# Side-chain replacements in a minibinder against bacterial thioredoxin

The target was a bacterial thioredoxin, a member of a family of small proteins that carry out thiol–disulfide exchange.

Target sequence: MLMGTLFLASCDSAEAPKGSVFETEPAASPQKTGATETAQKNDIQVPVPGMVTMVDLGAKSCIPCKMMTPILEELEKEYKDRAAIVFIDVWKRPDQTPLFGIKAIPTQIFYDKNGKEVRRHEGFMDKQSISNILEKLLRQ

Starting minibinder, 68 residues: PISAAEIAMVRGALTPDLKSLLAGLYEYLAMLRKKDPNDPEVAEDIADAEEMVALVIEVLERHRANGQ

The predicted pose of the binder on its target:
């Protein structure tokens, strides 16, 4: 009698959205649609749809993060209308950090035109290395 | 002083990343040294960047000894 309660609690926790939520109307195509509300909780649009995107998650307090600032400013000017260059301050936007699953700052994440993450890098990344990746992604 | 997280990042980085960081640090120091030398934030950033240069050089030398 492993206390059906213990088993029930485990199964209920794992399967709570299944049988007990059977009443949630089974329109099969909508089982993915719940993501729309989740997407609206994130007011920073990354990746930018249809664009090669690079996001730098960092701060204003660490030396490698501070070194990234002028590089991002130059890239934003050079890649205006060609690629999206986005900075996220992890201390001002702690809600954003878990969405990207980063372990360290600064972190750069690169997305292709289809919104697929194709590369990430932890630490300082020089402008030429970033440009090389962006140009490759822009050529497809 | 540079943080434990910054130290760990440098110690865990691969050689090409360390060479890139070192070059970037020299450029960053050149930029900082053009600023007001009496600004305490600038002085602190210079000291921290110089500390990081020393650490990067130490780690690069260690990599050469181990990879050569």
């Amino acid at each position: 009698m492993l206390m059906g309660t213990l088993f029930l609690a485990s199964c209920d926790s794992a399967e709570a959205p299944k049988g007990s939520v059977f009443e949630t109307e089974p329109a099969a195509s909508p089982q993915k649609t719940g993501a729309t509300e989740t997407a609206q909780k994130n007011d920073i649009q990354v990746p930018v749809p249809g664009m090669v995107t690079m996001v730098d998650l960092g701060a204003k307090s660490c030396i490698p993060c501070k070194m990234m600032t002028p590089i991002l400013e130059e890239l934003e000017k050079e890649y205006k209308d060609r690629a999206a260059i986005v900075f996220i301050d992890v201390w001002k936007r702690p809600d954003q950090t878990p969405l990207f699953g980063i372990k360290a700052i600064p972190t750069q994440i690169f997305y292709d035109k289809n919104g697929k993450e194709v590369r990430r890098h932890e630490g300082f990344m020089d402008k030429q290395s970033i440009s090389n990746i962006l140009e490759k992604l822009l050529r497809q | 002083p540079i943080s434990a997280a910054e130290i760990a990042m440098v110690r865990g980085a691969l050689t090409p990343d360390l060479k890139s960081l070192l070059a970037g640090l020299y450029e960053y120091l050149a930029m900082l040294r053009k600023k007001d030398p009496n600004d305490p934030e600038v002085a602190e950033d210079i000291a921290d960047a110089e500390e990081m240069v020393a650490l990067v050089i130490e780690v690069l030398e260690r990599h050469r000894a181990n990879g050569q």

The site centred on the target's Cys62 and the helix after it, where nonpolar Ile63, Pro64 and Met67 lay beside positively charged Lys66. It extended to His121 on a strand and to Phe124 and Asp126 in a loop. Three binder helices faced this surface.

All structures and all effects on binding were inferred from computation, and none was measured. Each mutant was compared with the parent sequence, the best design at that point. Every replacement was in the binder.

## Aspartate 48 to phenylalanine

With aspartate 48 changed to phenylalanine, predicted binding came out far weaker than for the parent sequence. Asp48, on helix 3, had rested against the target's Ile63. An aromatic ring can suit isoleucine, but the mutant could not be placed reliably, perhaps because the ring lacked room.

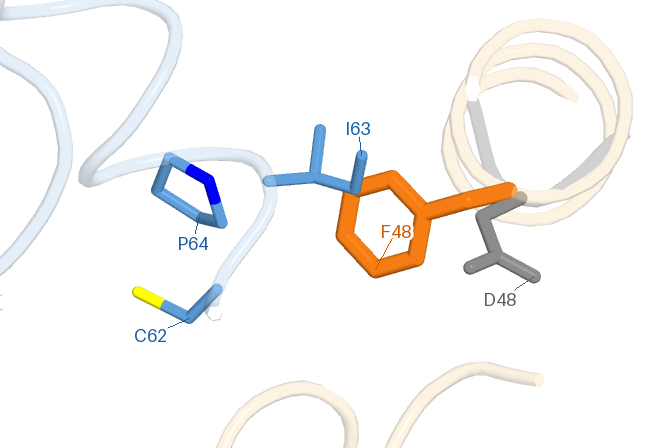
Aspartate 48 (gray) to phenylalanine (orange), overlaid on the parent's pose, with target Cys62, Ile63 and Pro64 (blue). Each close-up shows one of several predicted models, with close polar atoms joined by dashes; only those that persist from model to model count as bonds in the text.

## Alanine 49 to leucine

Alanine 49 to leucine was tried, and modelled binding dropped sharply. Leu49, on helix 3, packed against the target's Ile63, which alanine had only grazed. The binder shifted, so that its Ile2 and Glu6 gained packing on Ile63 while Tyr28 and Asp48 lost theirs. The extra bulk apparently displaced existing contacts.

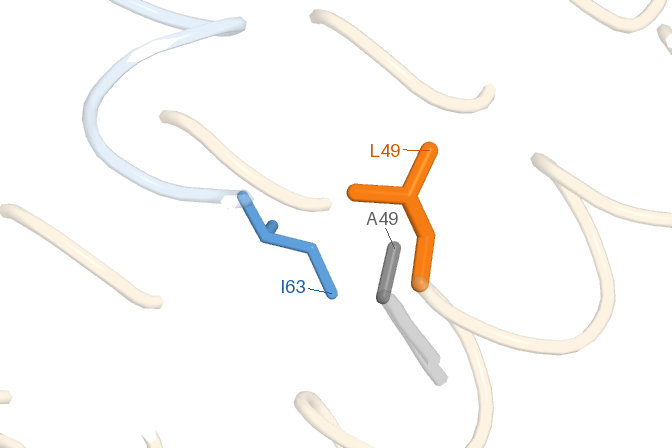
Alanine 49 to leucine, beside target Ile63.

## Tyrosine 28 to glutamate and glutamate 41 to lysine

Our model estimated that tyrosine 28 to glutamate with glutamate 41 to lysine greatly diminished binding. Tyr28, on helix 2, had covered the target's Ile63, Lys66 and Met67, whereas Glu41, on helix 3, had only brushed Lys66. No dependable pose emerged, plausibly because a charge had replaced a ring on a largely nonpolar patch.

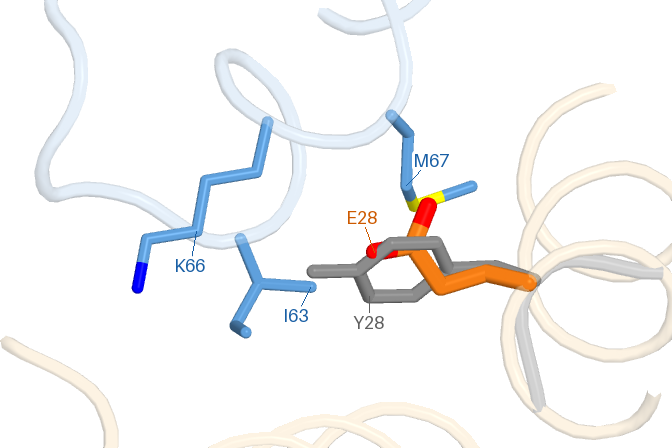
Tyrosine 28 to glutamate on the parent's pose, with target Ile63, Lys66 and Met67.

## Glutamate 6 to leucine

With glutamate 6 changed to leucine, computed binding was much weaker. Glu6, on helix 1, had lain against the target's Cys62 and Pro64 and hydrogen-bonded to the backbone of Ile63. Leucine kept only Pro64 of these, and the binder moved. Carboxylates suit the exposed backbone amides at the start of a helix, which may explain the loss.

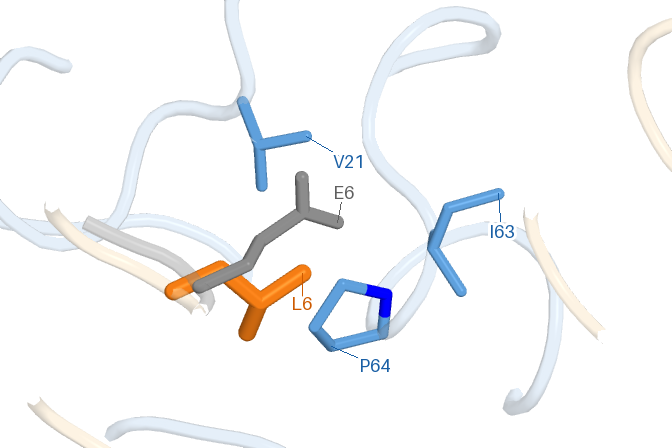
Glutamate 6 to leucine on the mutant's pose, with target Val21, Ile63 and Pro64.

## Glutamate 41 to serine and alanine 49 to methionine

Glutamate 41 to serine was tried with alanine 49 to methionine, and predicted binding fell steeply. The original residues had lightly touched the target's Lys66 and Ile63, respectively, and the mutant had no trustworthy placement. Crowding at position 49 would fit the leucine result, although the two replacements were not separated.

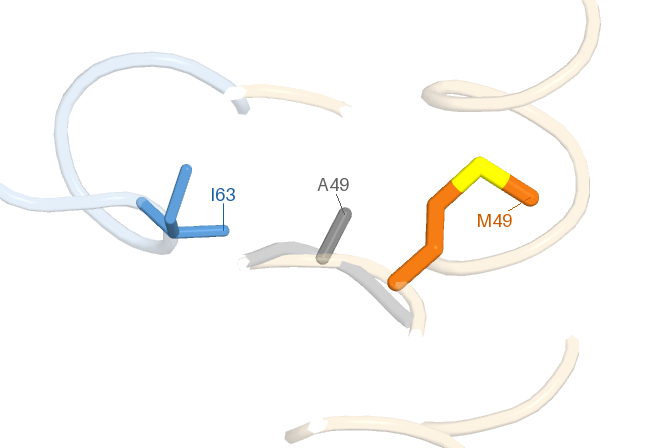
Alanine 49 to methionine on the parent's pose, with target Ile63.

## Tyrosine 28 to phenylalanine

Our model estimated that tyrosine 28 to phenylalanine boosted binding, and this mutant became the parent sequence. Phe28 covered the same target residues as tyrosine: Ile63, Lys66 and Met67. The contacts therefore did not explain the gain. Removing the hydroxyl may have spared the cost of partly burying a polar group.

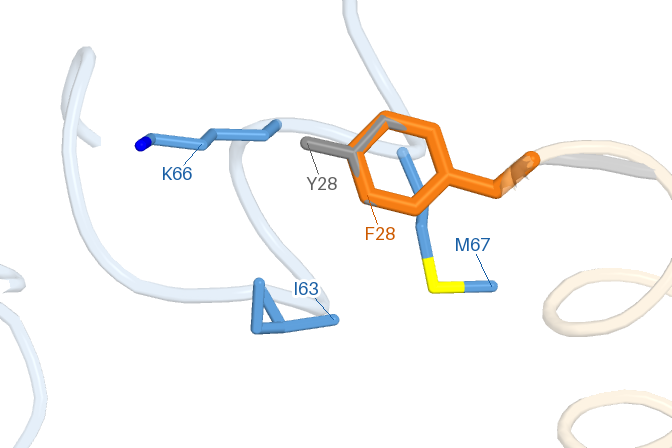
Tyrosine 28 to phenylalanine on the mutant's pose, with target Ile63, Lys66 and Met67.

## Aspartate 45 to glutamate

With aspartate 45 changed to glutamate, predicted binding came out far below that of the new parent sequence. Asp45, on helix 3, had packed against the target's Lys66 and formed a salt bridge with it. Glutamate carried the same charge on a chain one carbon longer, yet the binder shifted and Glu45 found no lasting partner.

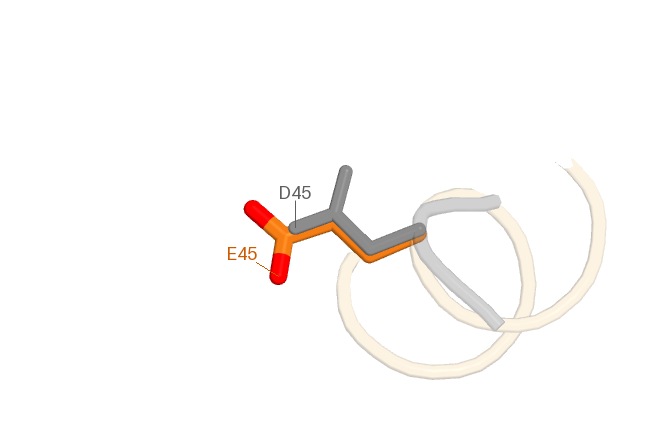
Aspartate 45 to glutamate on the mutant's pose, with no target residue near enough to draw.

## Leucine 21 to serine and phenylalanine 28 to tyrosine

Leucine 21 to serine was tried with phenylalanine 28 to tyrosine, and modelled binding dropped heavily. Leu21, on helix 2, had nestled against the target's Met67 and Phe124. Restoring tyrosine left Ser21 as the only difference from the starting design, yet no reliable pose remained, suggesting that small, polar serine could not replace that hydrophobic packing.

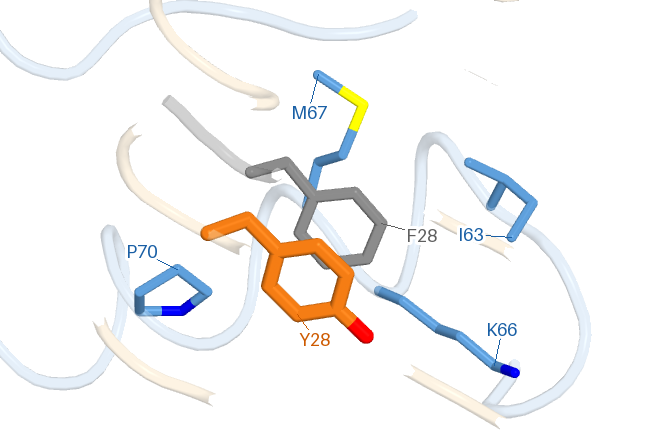
Phenylalanine 28 to tyrosine, with target Ile63, Lys66, Met67 and Pro70.

## Methionine 9 to glutamine and leucine 14 to serine

Our model estimated that methionine 9 to glutamine with leucine 14 to serine strengthened binding, and both joined Phe28 in the parent sequence. Met9, on helix 1, had leaned on the target's Pro64. The amide of Gln9 instead hydrogen-bonded to the target's backbone at Ile105, and the binder's Asp17 gained packing against target His121. Loop position 14 had no steady target contact before or after. The new hydrogen bond was a plausible contributor, but neither replacement was tested alone.

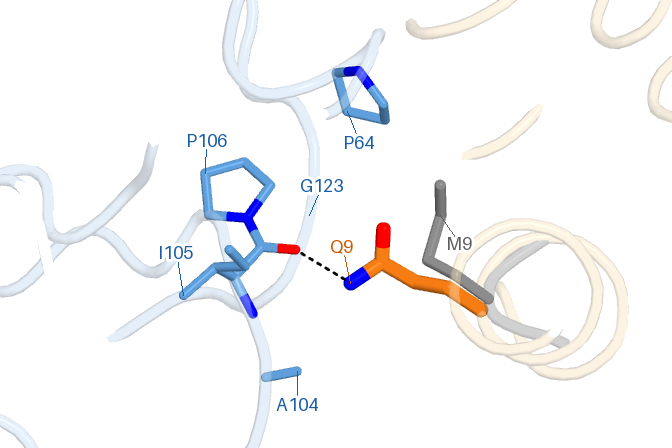
Methionine 9 to glutamine, with target Pro64, Ala104, Ile105, Pro106 and Gly123.

## Glutamate 6 to phenylalanine and methionine 52 to valine

With glutamate 6 changed to phenylalanine and methionine 52 to valine, expected binding was far weaker. Phe6 retained only the target's Pro64, and the shorter Val52, on helix 3, lost methionine's packing on Ile63 and Pro64. The losses spread, as the binder's Gln9 and Asp17 let go of target Ile105 and His121.

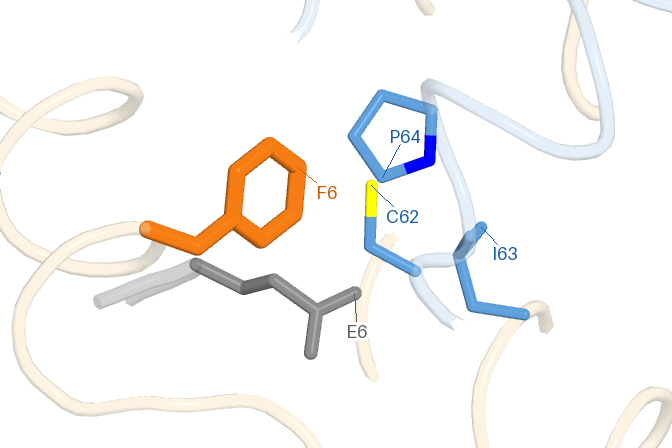
Glutamate 6 to phenylalanine, with target Cys62, Ile63 and Pro64.

## Proline 40 to arginine and alanine 54 to arginine

Proline 40 to arginine was tried with alanine 54 to arginine, and predicted binding held about steady. Neither helix 3 position consistently touched the target before or after, which probably explained why the added charges were tolerated. Neither replacement was kept.

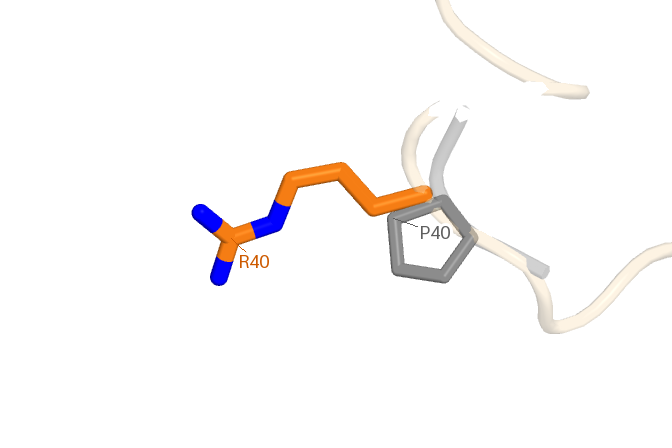
Proline 40 to arginine, with no target residue near enough to draw.

## Glutamate 6 to glutamine and alanine 49 to glycine

Our model estimated that glutamate 6 to glutamine with alanine 49 to glycine diminished binding. Gln6 only skimmed the target's Cys62, Ile63 and Pro64, without the hydrogen bond, while Gly49 still grazed Ile63. The binder shifted, bringing its Asp45 onto Ile63 but breaking the bond from Gln9 to target Ile105 and a contact from Met31 to target Pro70. Lost charge, a helix loosened by glycine, or both could have been responsible.

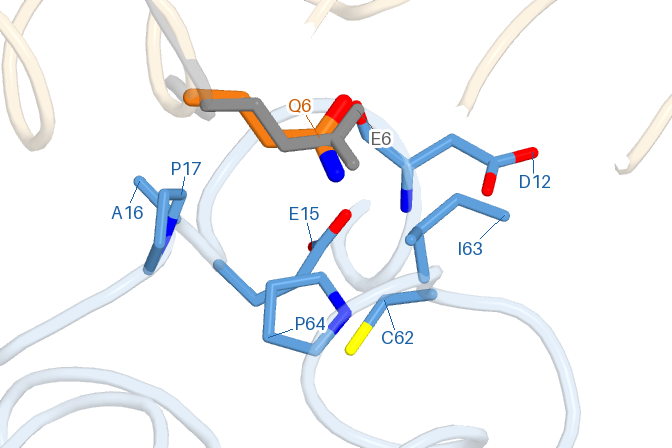
Glutamate 6 to glutamine on the mutant's pose, with target residues including Cys62, Ile63 and Pro64.

## Leucine 21 to isoleucine and phenylalanine 28 to histidine

With leucine 21 changed to isoleucine and phenylalanine 28 to histidine, computed binding came out far weaker. Both original side chains had pressed on the target's Met67, and the mutant could not be positioned with confidence. Isoleucine branches nearer the backbone and histidine is more polar, so either might have spoiled the hydrophobic fit.

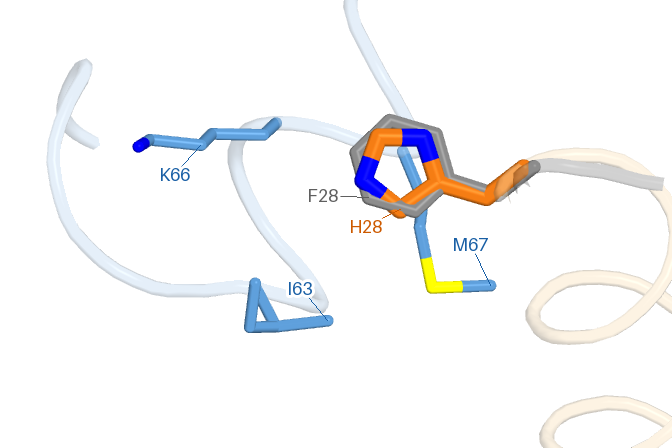
Phenylalanine 28 to histidine on the parent's pose, with target Ile63, Lys66 and Met67.

## Glycine 24 to serine

Glycine 24 to serine was tried, and modelled binding fell sharply. Gly24, on helix 2, had just reached the target's Met67 and Phe124. Serine packed against Phe124, but the binder's Met31 lost target Pro70. The absence of a side chain may have let this helix lie close to the target.

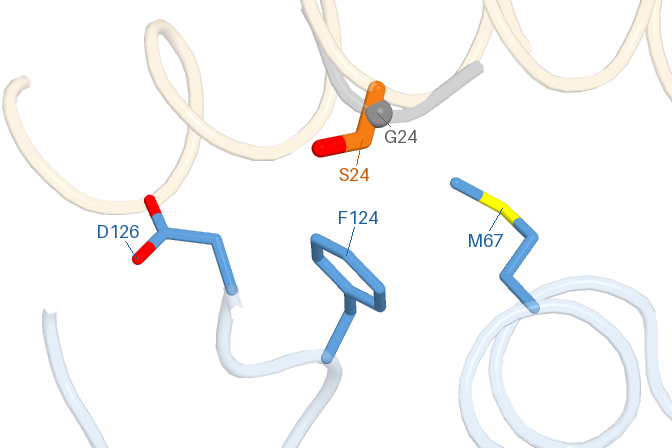
Glycine 24 to serine, with target Met67, Phe124 and Asp126.

## Glutamate 6 to tyrosine and alanine 49 to leucine

Our model estimated that glutamate 6 to tyrosine with alanine 49 to leucine greatly reduced binding. No convincing complex emerged. The pair removed the carboxylate that had bonded to the target's Ile63 backbone and added bulk beside the same residue, echoing two earlier single replacements that had fared poorly.

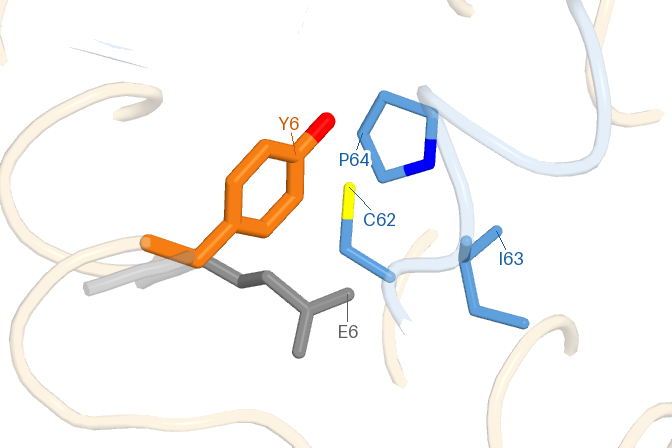
Glutamate 6 to tyrosine on the parent's pose, with target Cys62, Ile63 and Pro64.

## Glutamate 6 to serine and aspartate 45 to glutamate

With glutamate 6 changed to serine and aspartate 45 to glutamate, predicted binding was weaker. Ser6, presumably too short, made no steady target contact, and the binder's Met31 lost target Pro70. This time Glu45 preserved the packing and salt bridge with target Lys66, so its extra length did not in itself prevent that pairing.

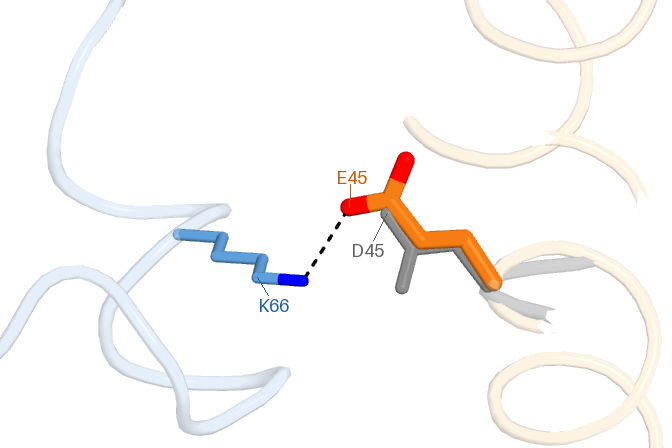
Aspartate 45 to glutamate on the mutant's pose, with target Lys66.

## Alanine 49 to lysine

Alanine 49 to lysine was tried, and computed binding dropped steeply. Alanine had sat at the edge of the target's Ile63, and the mutant had no reliable pose. Crowding again seemed likely, possibly compounded by repulsion from the target's Lys66.

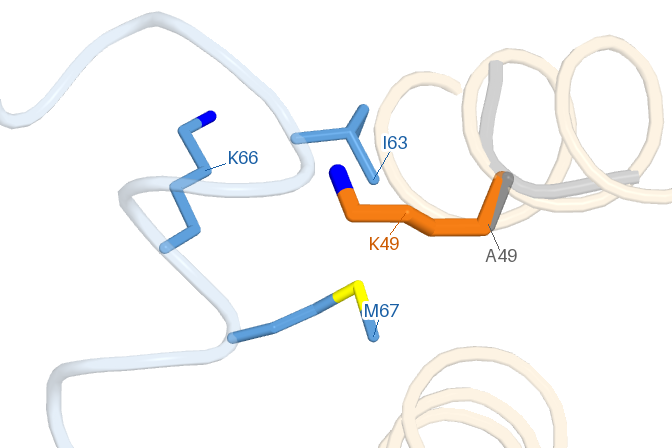
Alanine 49 to lysine on the parent's pose, with target Ile63, Lys66 and Met67.

## Glutamate 6 to leucine and leucine 21 to valine

Our model estimated that glutamate 6 to leucine with leucine 21 to valine severely weakened binding. In a shifted pose, Leu6 kept target Pro64 but lost Cys62 and the backbone bond, while the binder's smaller Val21 kept target Phe124 but lost Met67. Both now touched the target's own Val21. The hydrogen bonds from the binder's Gln9 and Asp17 also disappeared.

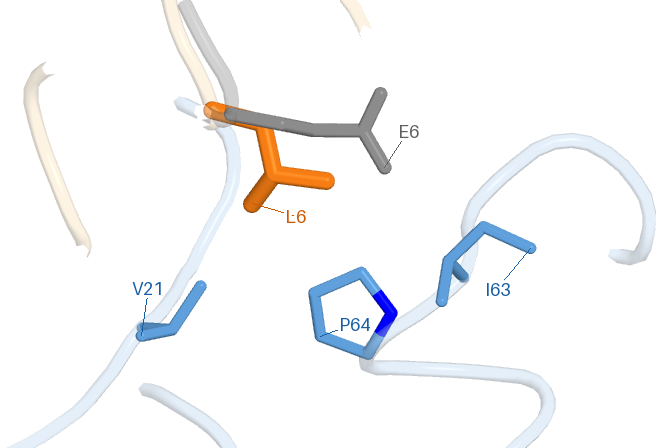
Glutamate 6 to leucine on the mutant's pose, with target Val21, Ile63 and Pro64.

## Glutamate 41 to lysine

With glutamate 41 changed to lysine, predicted binding came out about equal to that of the parent sequence, which was retained. In this parent, Glu41 had formed a salt bridge with the target's Lys66, and lysine put a like charge nearby instead. The bridge apparently contributed little, as is common for solvent-exposed pairs. This also pointed to Glu28 as the main liability in the earlier double mutant, although the background differed.

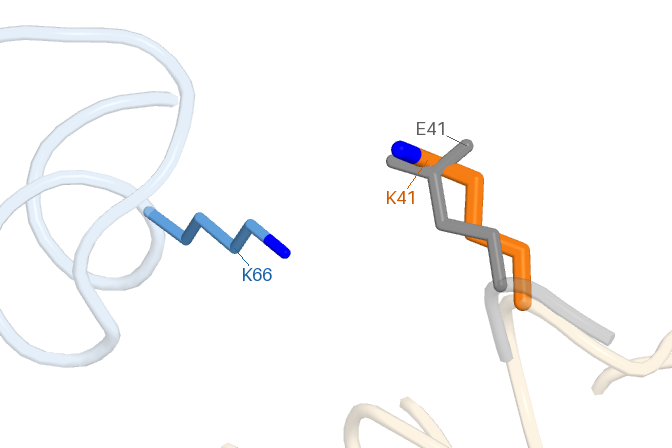
Glutamate 41 to lysine, beside target Lys66.

## The final design and what the target favored

The best design carried tyrosine 28 to phenylalanine, methionine 9 to glutamine and leucine 14 to serine. Its interface was modelled with confidence, and its predicted binding was far better than that of the starting design.

Final sequence: PISAAEIAQVRGASTPDLKSLLAGLYEFLAMLRKKDPNDPEVAEDIADAEEMVALVIEVLERHRANGQ

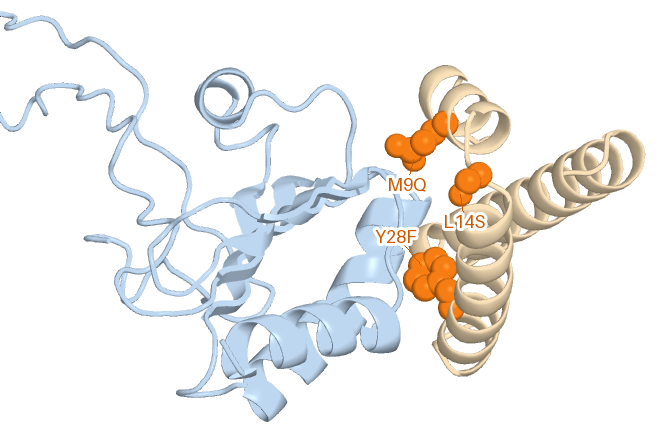
The final complex, with the target pale blue, the binder pale orange and side chains that differ from the start as orange spheres.

The predictions favored a hydrophobic face on binder helix 2, with Leu21 against the target's Met67 and Phe124, and Phe28 across Ile63, Lys66 and Met67. The binder's Leu25, Met31 and, on helix 3, Met52 extended this packing, although none was varied alone.

Around that face, they favored well-placed polar side chains. The binder's Glu6 and Gln9 bonded to the target's backbone at Ile63 and Ile105, and Asp45 paired with target Lys66. Every mutant that replaced Glu6 or Asp45 fared worse. The binder's Asp17 and Ser20, never varied, hydrogen-bonded to target His121 and Asp126.

The predictions disfavored enlarging the binder's Gly24 or Ala49, placing a phenyl ring at position 48, or making positions 21 and 28 more polar. They tolerated positive charge at positions 40, 41 and 54, without gain. Overall, they favored keeping small residues where the helices passed close to the target, even when a larger one offered a new contact.